Engineer: The target is a TetR family transcriptional regulator: MSELPPDVVLLWGLQNESRRGPKPSLSIEDITQAAIELADAEGLAAVSMARVAERLGNSTMALYRHVKSKDELLTLMSDAALEQPDPLPEGVDWRTGLTFWADNVLTVIRRHRWYAQLPIPGPPTGPKNLAWFDAALGALADTGLSEEAKVGVVMGLITYVQGEVRLSLDLAAGFADNPEAFSRYGATLARVVDPRRLPALARVLEAGVFQPDLEFEQSGDADFDFGLQLYLDGIANFIERTCQDGADPAPAPGAES

The starting design is a 63-residue minibinder: SYDRALRLLAEIFADPDIAKSPKAIQEGFQQFHQAVKELDDTDDRRELYLLFIRKLRKARAAR

Here is the predicted structure of the unmutated complex.
């Protein structure tokens, strides 16, 4: 049996447990928290081993005894920033449960604007990431989906939440930096969009979709909720098809929408 | 009864501490859930649960 992957060893604290004496020492947790604070204050690009060491009042070499690279540090940050998930409400169906779950994830990610900029390296492996993954799988427990399908559904949901948050934050930052560019986007497209070549986009422009709407400029939550509910509609349809193959009776009131 | 669920939602989120603990959130939601379960229209129930979640999101954002 191969040894555990280095990232798993790091995230779960499975290194050698032999510690030096009782003198104060730098911990991986201290380093990770200082990096999170630096990223919160100055952005992800400001995070380096040297900058984190400076913030802690330690040498860069002291940090390297615990964290071997910036990539390892980013891995630690991606798990630590999530915190433990709050329990989902009892007695609710899968759809209400996943709606709560997605909202809880959104809330946590918004505390750390840089979180959505991190690449999605694959299935989650850290203790906080796995706790969130398990909570979403648990919301699907009574759906009749196979375990493989549950994983696929939850991975798609994770992707949606992170992608929508990243887009929302990038657009909000762009608007704050240059409101005129945002307000002129529709006018700019109208000058270059040829209805004969780009007829669908021309119809979107005609409908006024890209015109600025000052009453809705803080409506990023509405966009998140729209896409989330559209994704959940797809899941609901998939569950319905799976149950129908099993000779499911006519849909009962309150079971499906 | 839909209007009753809306009034209950407003009462629950009038508490400035609702978002501060998982216990308070769970208790507020269970009270709301009992009213929403009585509605026959599935779309109405879904809309009301989404409204609860949106209110909670705002309460959490206010710190």

How does it sit?

Analyst: The structures and binding effects are all model predictions, and experiments might show otherwise. The binder's second helix lies along a target loop around Pro89. Its third helix sets Ile53 against the target's Phe100 and reaches target aspartates with Arg54, Arg57 and Arg60. Any residue numbered above 63 is the target's.

Engineer: The first candidate puts tyrosine in place of Ile53, which touches the target's Thr99, Phe100 and Asp103. Does that reduce the predicted hold?

Analyst: Yes, greatly, and no reliable binding arrangement emerges. The site probably suits isoleucine's compact shape better than a bulky ring.

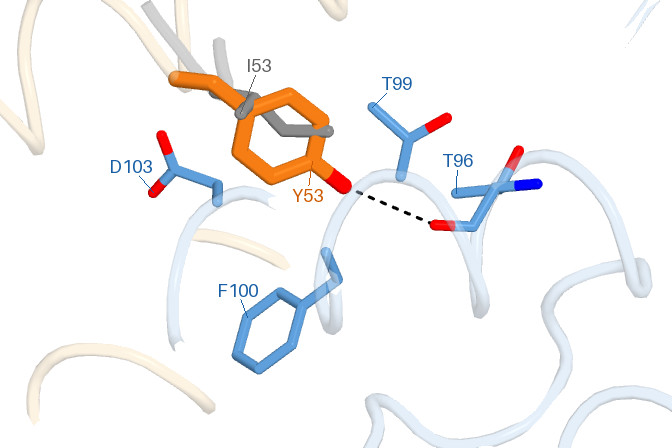
Tyrosine in place of Ile53 near Thr99, Phe100 and Asp103, with the old side chain gray, the new one orange and target residues blue. Each close-up shows one of several predicted models, with close polar atoms joined by dashes; the text counts only contacts that most of the models share.

Engineer: Consider threonine in place of that same Ile53, with leucine in place of Arg45, which has no regular target contact. Is predicted binding raised, lowered or preserved?

Analyst: Lowered, and the binder's placement is uncertain. Threonine keeps the branching but offers Phe100 less nonpolar surface. That may matter, though Leu45 could also contribute.

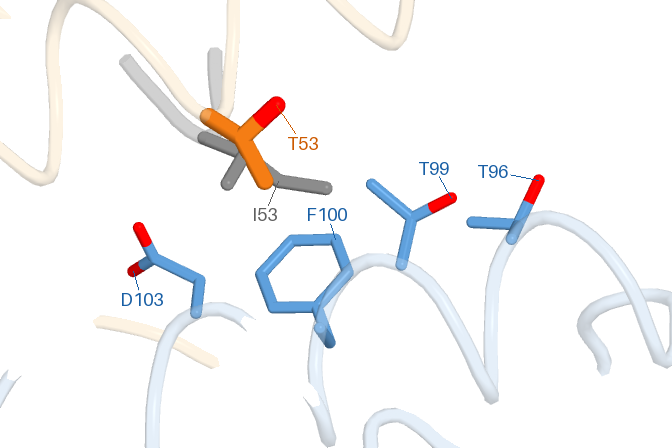
Threonine in place of Ile53 near the target's Thr99, Phe100 and Asp103.

Engineer: Next come isoleucine in place of Phe29, arginine in place of His33, asparagine in place of Thr42 and histidine in place of Arg45. Phe29 touches the target's Pro89, Val92 and Phe100, His33 hydrogen-bonds to Gly91's backbone, and the others lack lasting contacts. Characterise the predicted effect.

Analyst: Strongly unfavourable, with no dependable fit. Losing the ring that spans the target's loop and helix is a plausible cause, but these changes cannot be separated.

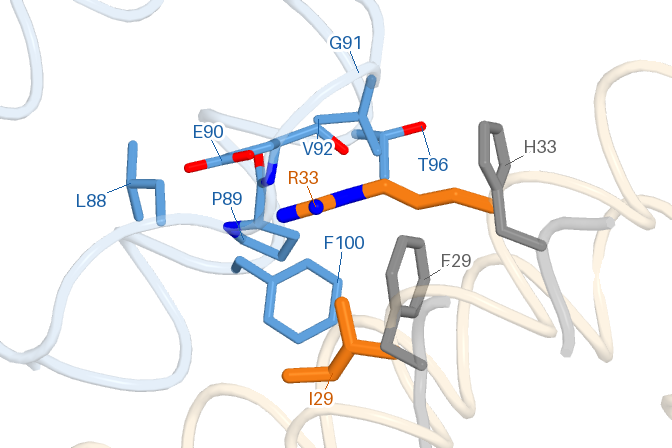
Isoleucine in place of Phe29 and arginine in place of His33, overlaid on the baseline pose near the target's Pro89, Gly91, Val92 and Phe100.

Engineer: Take glutamate in place of Lys23, which makes no consistent contact, and histidine in place of Tyr49, which rests on the target's Thr96. True or false: predictions favor this over the baseline.

Analyst: True, and it becomes the baseline. His49 hydrogen-bonds to Thr96, while Glu23 stays out of contact. A smaller polar ring may suit threonine's hydroxyl, though neither change appears alone.

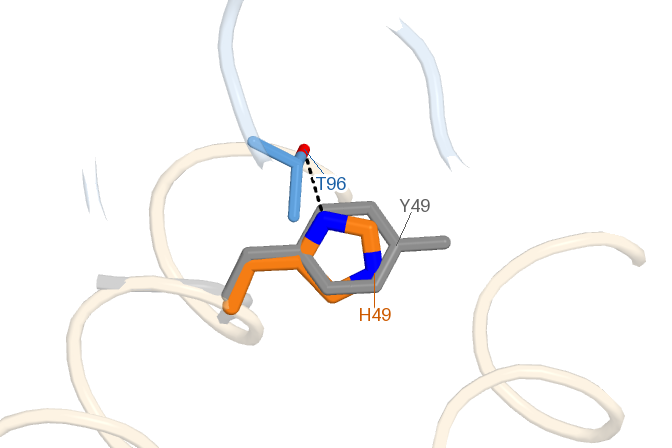
Histidine in place of Tyr49 beside the target's Thr96.

Engineer: Now asparagine in place of Gln30, methionine in place of Ile53, tyrosine in place of Arg57 and valine in place of Arg60. Gln30 hydrogen-bonds to the target's Glu90 backbone, and Ile53 meets Phe100. Arg57 forms salt bridges with Asp103, Asp221 and Asp225, and Arg60 with Asp86 and Asp103. Is this a stronger predicted binder?

Analyst: No, far weaker, and its position is unresolved. Removing positive charges from an acidic surface probably hurts, although the other changes also disturb existing contacts.

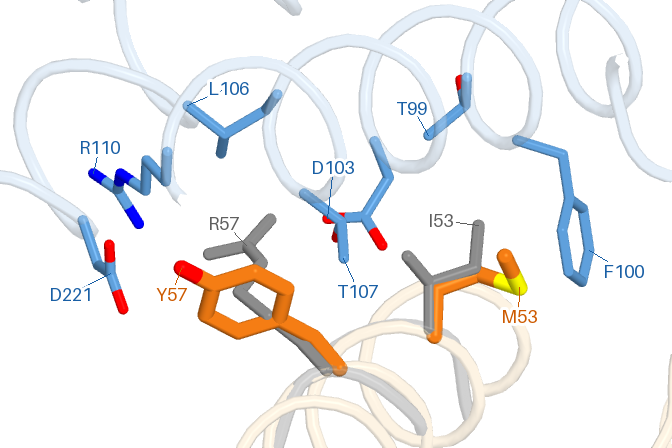
Tyrosine in place of Arg57 and methionine in place of Ile53, overlaid on the baseline pose near the target's Phe100, Asp103 and Asp221.

Engineer: What about alanine in place of Arg57, with its aspartate partners, and serine in place of Arg63, which lies near the target's like-charged Arg111? Is the modelled hold reduced?

Analyst: Yes, sharply, with no trustworthy placement. Serine should, if anything, ease repulsion, so the likelier cause is alanine's inability to form Arg57's salt bridges.

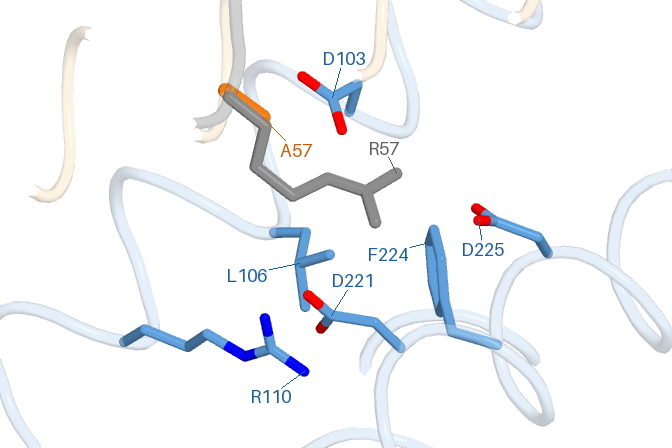
Alanine in place of Arg57, overlaid on the baseline pose near the target's Asp103, Asp221 and Asp225.

Engineer: Consider lysine in place of both Phe29, which nestles against the target's Pro89, Val92 and Phe100, and Arg54, which pairs with Asp225. Does predicted binding rise, fall or stay level?

Analyst: It falls steeply, and the fit is unclear. Lys54 retains its positive charge, so suspicion rests more on Lys29, which trades an aromatic ring for a charge among nonpolar neighbours.

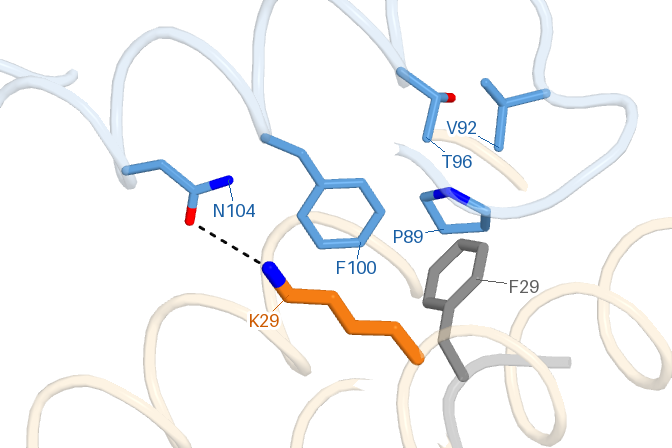
Lysine in place of Phe29 near the target's Pro89, Val92 and Phe100.

Engineer: Characterise the predicted effect of leucine in place of Gln26 and valine in place of His33. In the baseline, they touch the target's Pro89 and Val92, respectively.

Analyst: Favourable, and both carry forward. Leu26 covers Pro87 and Pro89, while Val33 meets Pro89, Gly91 and Val92. Nonpolar side chains seem to suit this proline-rich loop. Elsewhere, Ile25 reaches Phe100, Gln30 meets Pro89 and Arg46 gains a salt bridge with Asp93. Pro22 leaves Asp86, Phe29 leaves Val92 and Leu50 leaves Gln229.

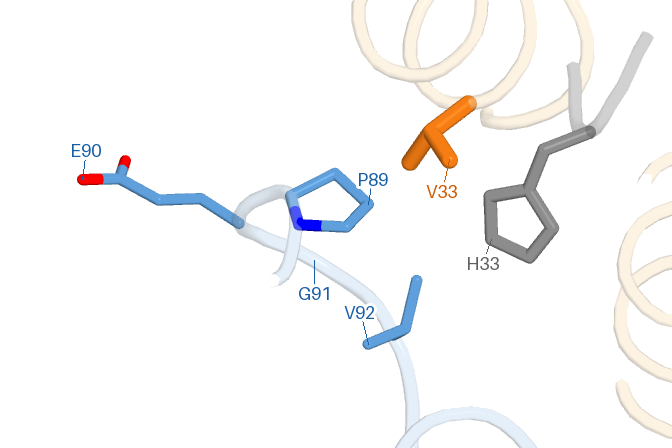
Valine in place of His33 beside the target's Pro89, Gly91 and Val92.

Engineer: Now alanine in place of Glu27, glutamine in place of Glu38, lysine in place of Thr42 and arginine in place of Leu50. Only Leu50 has a regular contact, with the target's Thr99. True or false: predicted binding improves.

Analyst: True, giving a new baseline. Arg50 lies against Gln229, and His49 recovers its hydrogen bond to Thr96 while leaving Val92. The other changed residues remain out of contact. Every change makes the binder more positive, which may suit this acidic site.

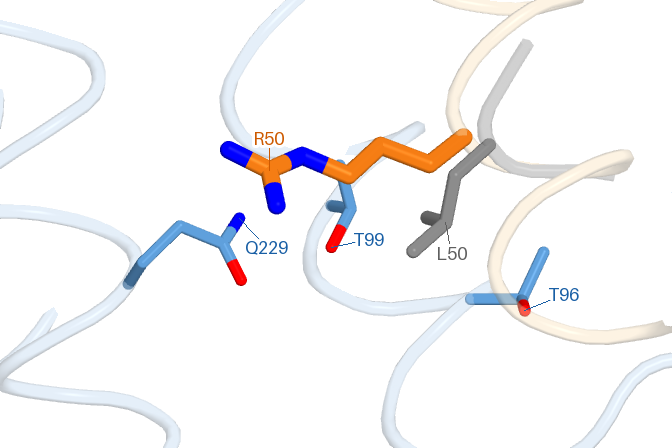
Arginine in place of Leu50 near the target's Thr99 and Gln229.

Engineer: Take isoleucine in place of Arg50, alanine in place of Arg54, leucine in place of Arg57 and glutamine in place of Arg60. Arg50 touches the target's Gln229, and the rest pair with its aspartates. Is predicted binding stronger?

Analyst: No, much weaker, with no convincing arrangement. Neutral replacements probably leave the aspartates without partners, though no single position can be blamed.

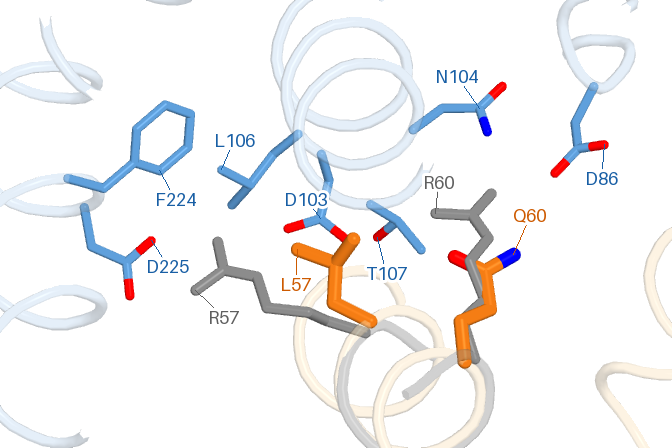
Leucine in place of Arg57 and glutamine in place of Arg60, overlaid on the baseline pose near the target's Asp86, Asp103 and Asp225.

Engineer: Next are tyrosine in place of Phe29, lysine in place of Arg50, glutamate in place of Arg57 and serine in place of Arg63. Phe29 meets the target's Pro89 and Phe100, Arg50 meets Gln229, Arg57 bridges aspartates, and Arg63 neighbours Arg111. Does the predicted hold loosen?

Analyst: Yes, severely, leaving the placement in doubt. Glu57 is the leading suspect, since it would put negative charge among aspartates, but the accompanying changes may contribute.

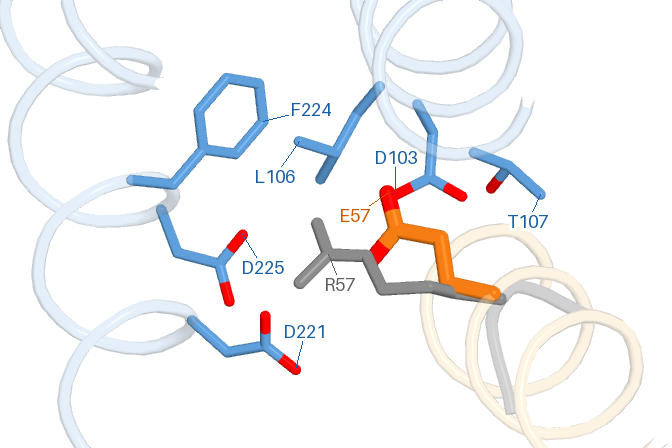
Glutamate in place of Arg57, overlaid on the baseline pose near the target's Asp103, Asp221 and Asp225.

Engineer: Consider threonine in place of Ser21, a binder loop residue with no persistent target contact. Is predicted binding raised, lowered or preserved?

Analyst: Raised, so Thr21 joins the baseline. It makes no lasting contact either, and the interface does not explain the gain.

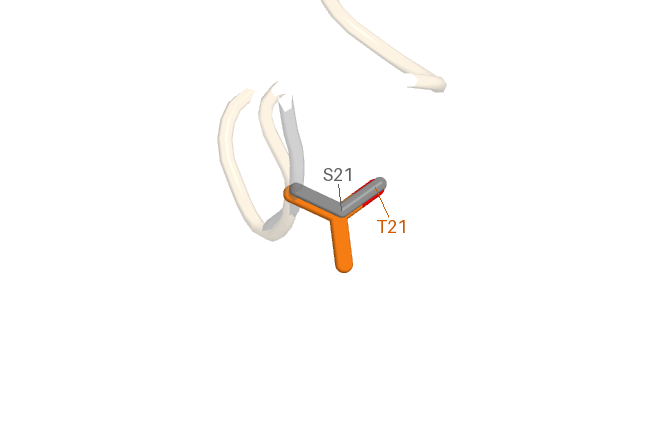
Threonine in place of Ser21, with no target residue close enough to draw.

Engineer: Take leucine in place of Ile25, isoleucine in place of Leu26, tyrosine in place of Arg60 and glutamate in place of Arg63. Ile25 touches the target's Phe100, Leu26 covers Pro87 and Pro89, Arg60 pairs with Asp86 and Asp103, and Arg63 sits near Arg111. Characterise the predicted effect.

Analyst: Very unfavourable, without a credible fit. Glu63 could complement Arg111, but losing Arg60's salt bridges and reshaping the nonpolar contacts may outweigh any benefit.

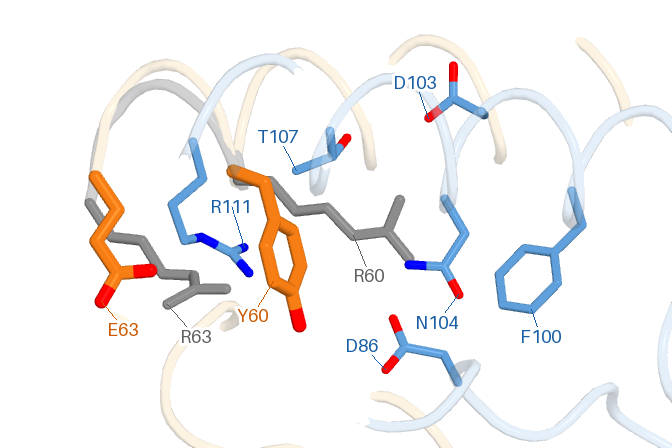
Tyrosine in place of Arg60 and glutamate in place of Arg63, overlaid on the baseline pose near the target's Asp86, Asp103 and Arg111.

Engineer: Now valine in place of Leu8 and arginine in place of Ala24, neither regularly touching the target. True or false: predictions favor this candidate.

Analyst: False; predicted binding declines. Both new residues stay out of contact. Arg60 now hydrogen-bonds to the target's Thr107 and to Asn104, which it previously just rested against, while Leu56 leaves Phe100. The binder's internal packing may shift, but the cause is unclear.

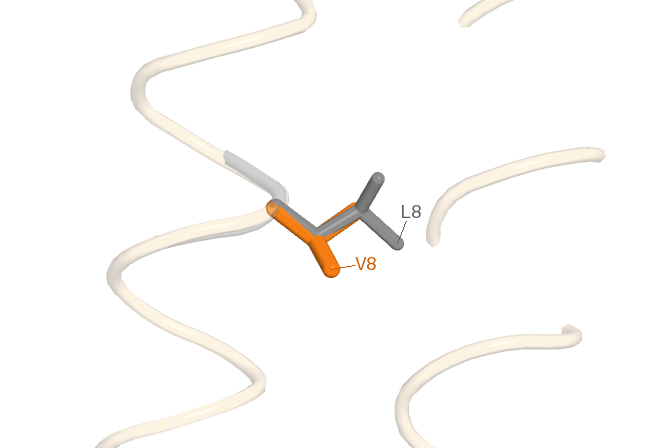
Valine in place of Leu8, with no target residue close enough to draw.

Engineer: Arg46 pairs with the target's Asp93 and lies against Arg95 despite their like charges. With lysine in place of Arg46, is predicted binding stronger?

Analyst: No, weaker. Lys46 keeps the salt bridge but loses the contact with Arg95. His49's hydrogen bond to Thr96 disappears, Arg57 moves from Leu106 and Arg110, and Arg50 approaches Arg95. Arginine's broad, flat tip apparently supplies something beyond charge.

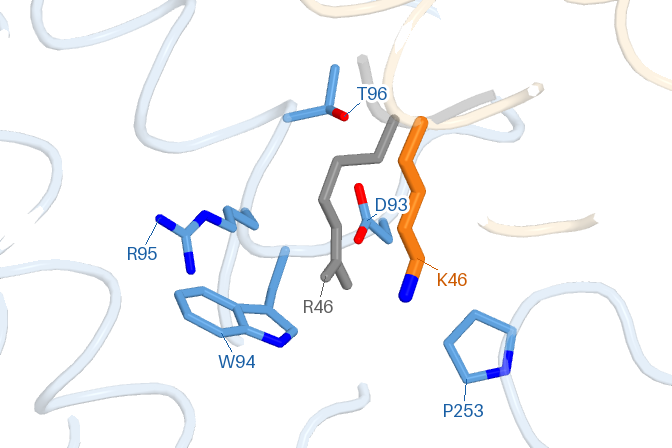
Lysine in place of Arg46 near the target's Asp93, Arg95 and Thr96.

Engineer: Does valine in place of Arg46, at that same spot beside the target's Asp93 and Arg95, reduce the predicted hold?

Analyst: Yes, drastically, and the binder has no settled position. Short, neutral valine cannot form the salt bridge, which may explain why it fares worse than lysine.

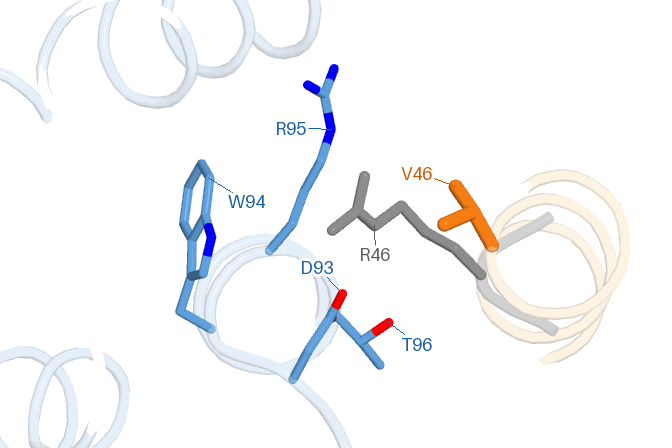
Valine in place of Arg46, overlaid on the baseline pose near the target's Asp93 and Arg95.

Engineer: Consider isoleucine in place of Val33, valine in place of Arg50, leucine in place of Ile53 and methionine in place of Arg60. Val33 meets the target's Gly91 and Val92, Arg50 only grazes Gln229, Ile53 rests on Phe100, and Arg60 bridges Asp86 and Asp103. Does predicted binding rise, fall or stay level?

Analyst: It falls a long way, with no reliable arrangement. Methionine cannot supply Arg60's salt bridges, and the reshaped nonpolar side chains may fit poorly too.

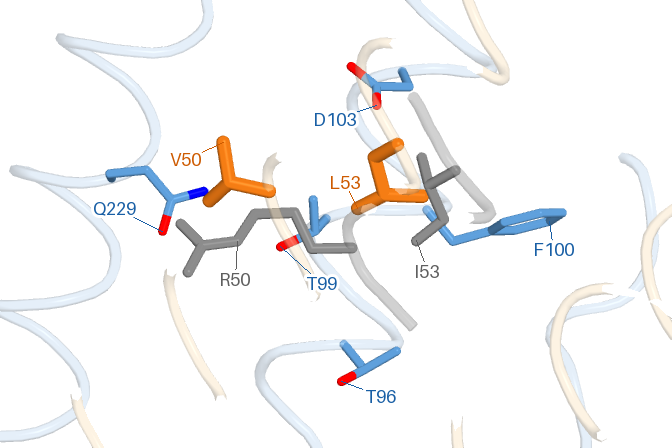
Leucine in place of Ile53 and valine in place of Arg50 near the target's Thr99, Phe100 and Gln229.

Engineer: Characterise the predicted effect of methionine in place of Arg46, the partner of the target's Asp93 and neighbour of Arg95.

Analyst: Strongly unfavourable, and the placement is uncertain. Methionine is long but uncharged. Alongside valine and lysine, it suggests that positive charge matters most here, with arginine's shape adding to it.

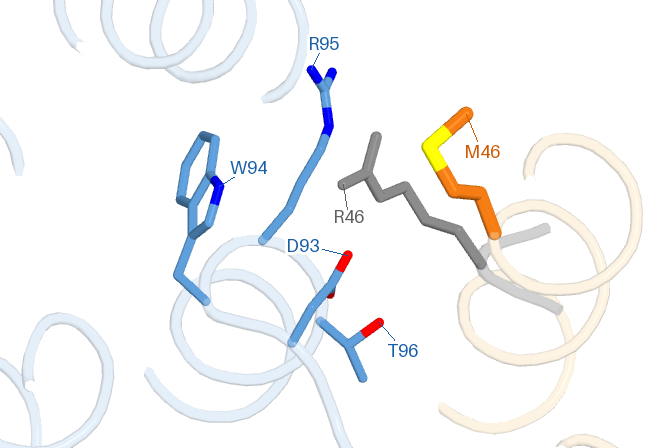
Methionine in place of Arg46, overlaid on the baseline pose near the target's Asp93 and Arg95.

Engineer: Which design comes out best?

Analyst: The baseline carrying Thr21, Glu23, Leu26, Ala27, Val33, Gln38, Lys42, His49 and Arg50. Its predicted binding is far better than the starting design's, and its interface is modelled with confidence.

Its sequence is: SYDRALRLLAEIFADPDIAKTPEAILAGFQQFVQAVKQLDDKDDRRELHRLFIRKLRKARAAR

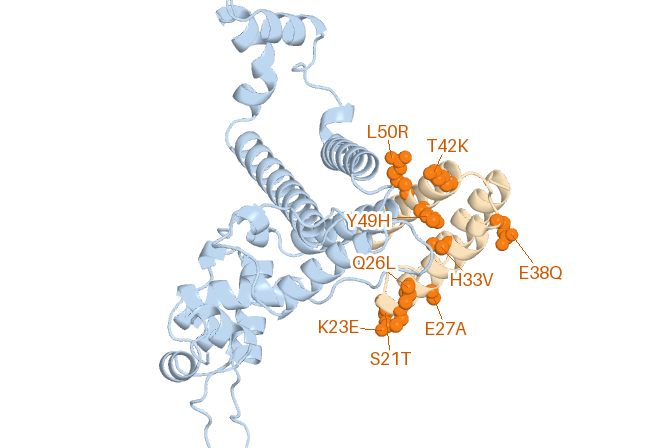
The whole final complex, with the target pale blue, the binder pale orange and side chains that differ from the start as orange spheres.

Engineer: What does this target want from a binder?

Analyst: The predictions favor a nonpolar centre flanked by positive charges. The binder's Ile25, Phe29, Ile53 and Leu56 gather around the target's Phe100, while Leu26 and Val33 cover the loop from Pro87 to Val92. Gln30 hydrogen-bonds to Glu90's backbone, and His49 to Thr96.

They favor arginine at binder position 46 for Asp93, at 54 for Asp225, at 57 for Asp103, Asp221 and Asp225, and at 60 for Asp86 and Asp103. The evidence is clearest for Arg46 and Ile53, where single changes isolate the effect. Most other preferences rest on combined changes.

The predictions disfavor neutralising or reversing those charges, putting a bulky ring or polar side chain at position 53, and replacing Phe29. Even lysine in place of Arg46 lowers predicted binding, so matching the charge alone is not enough.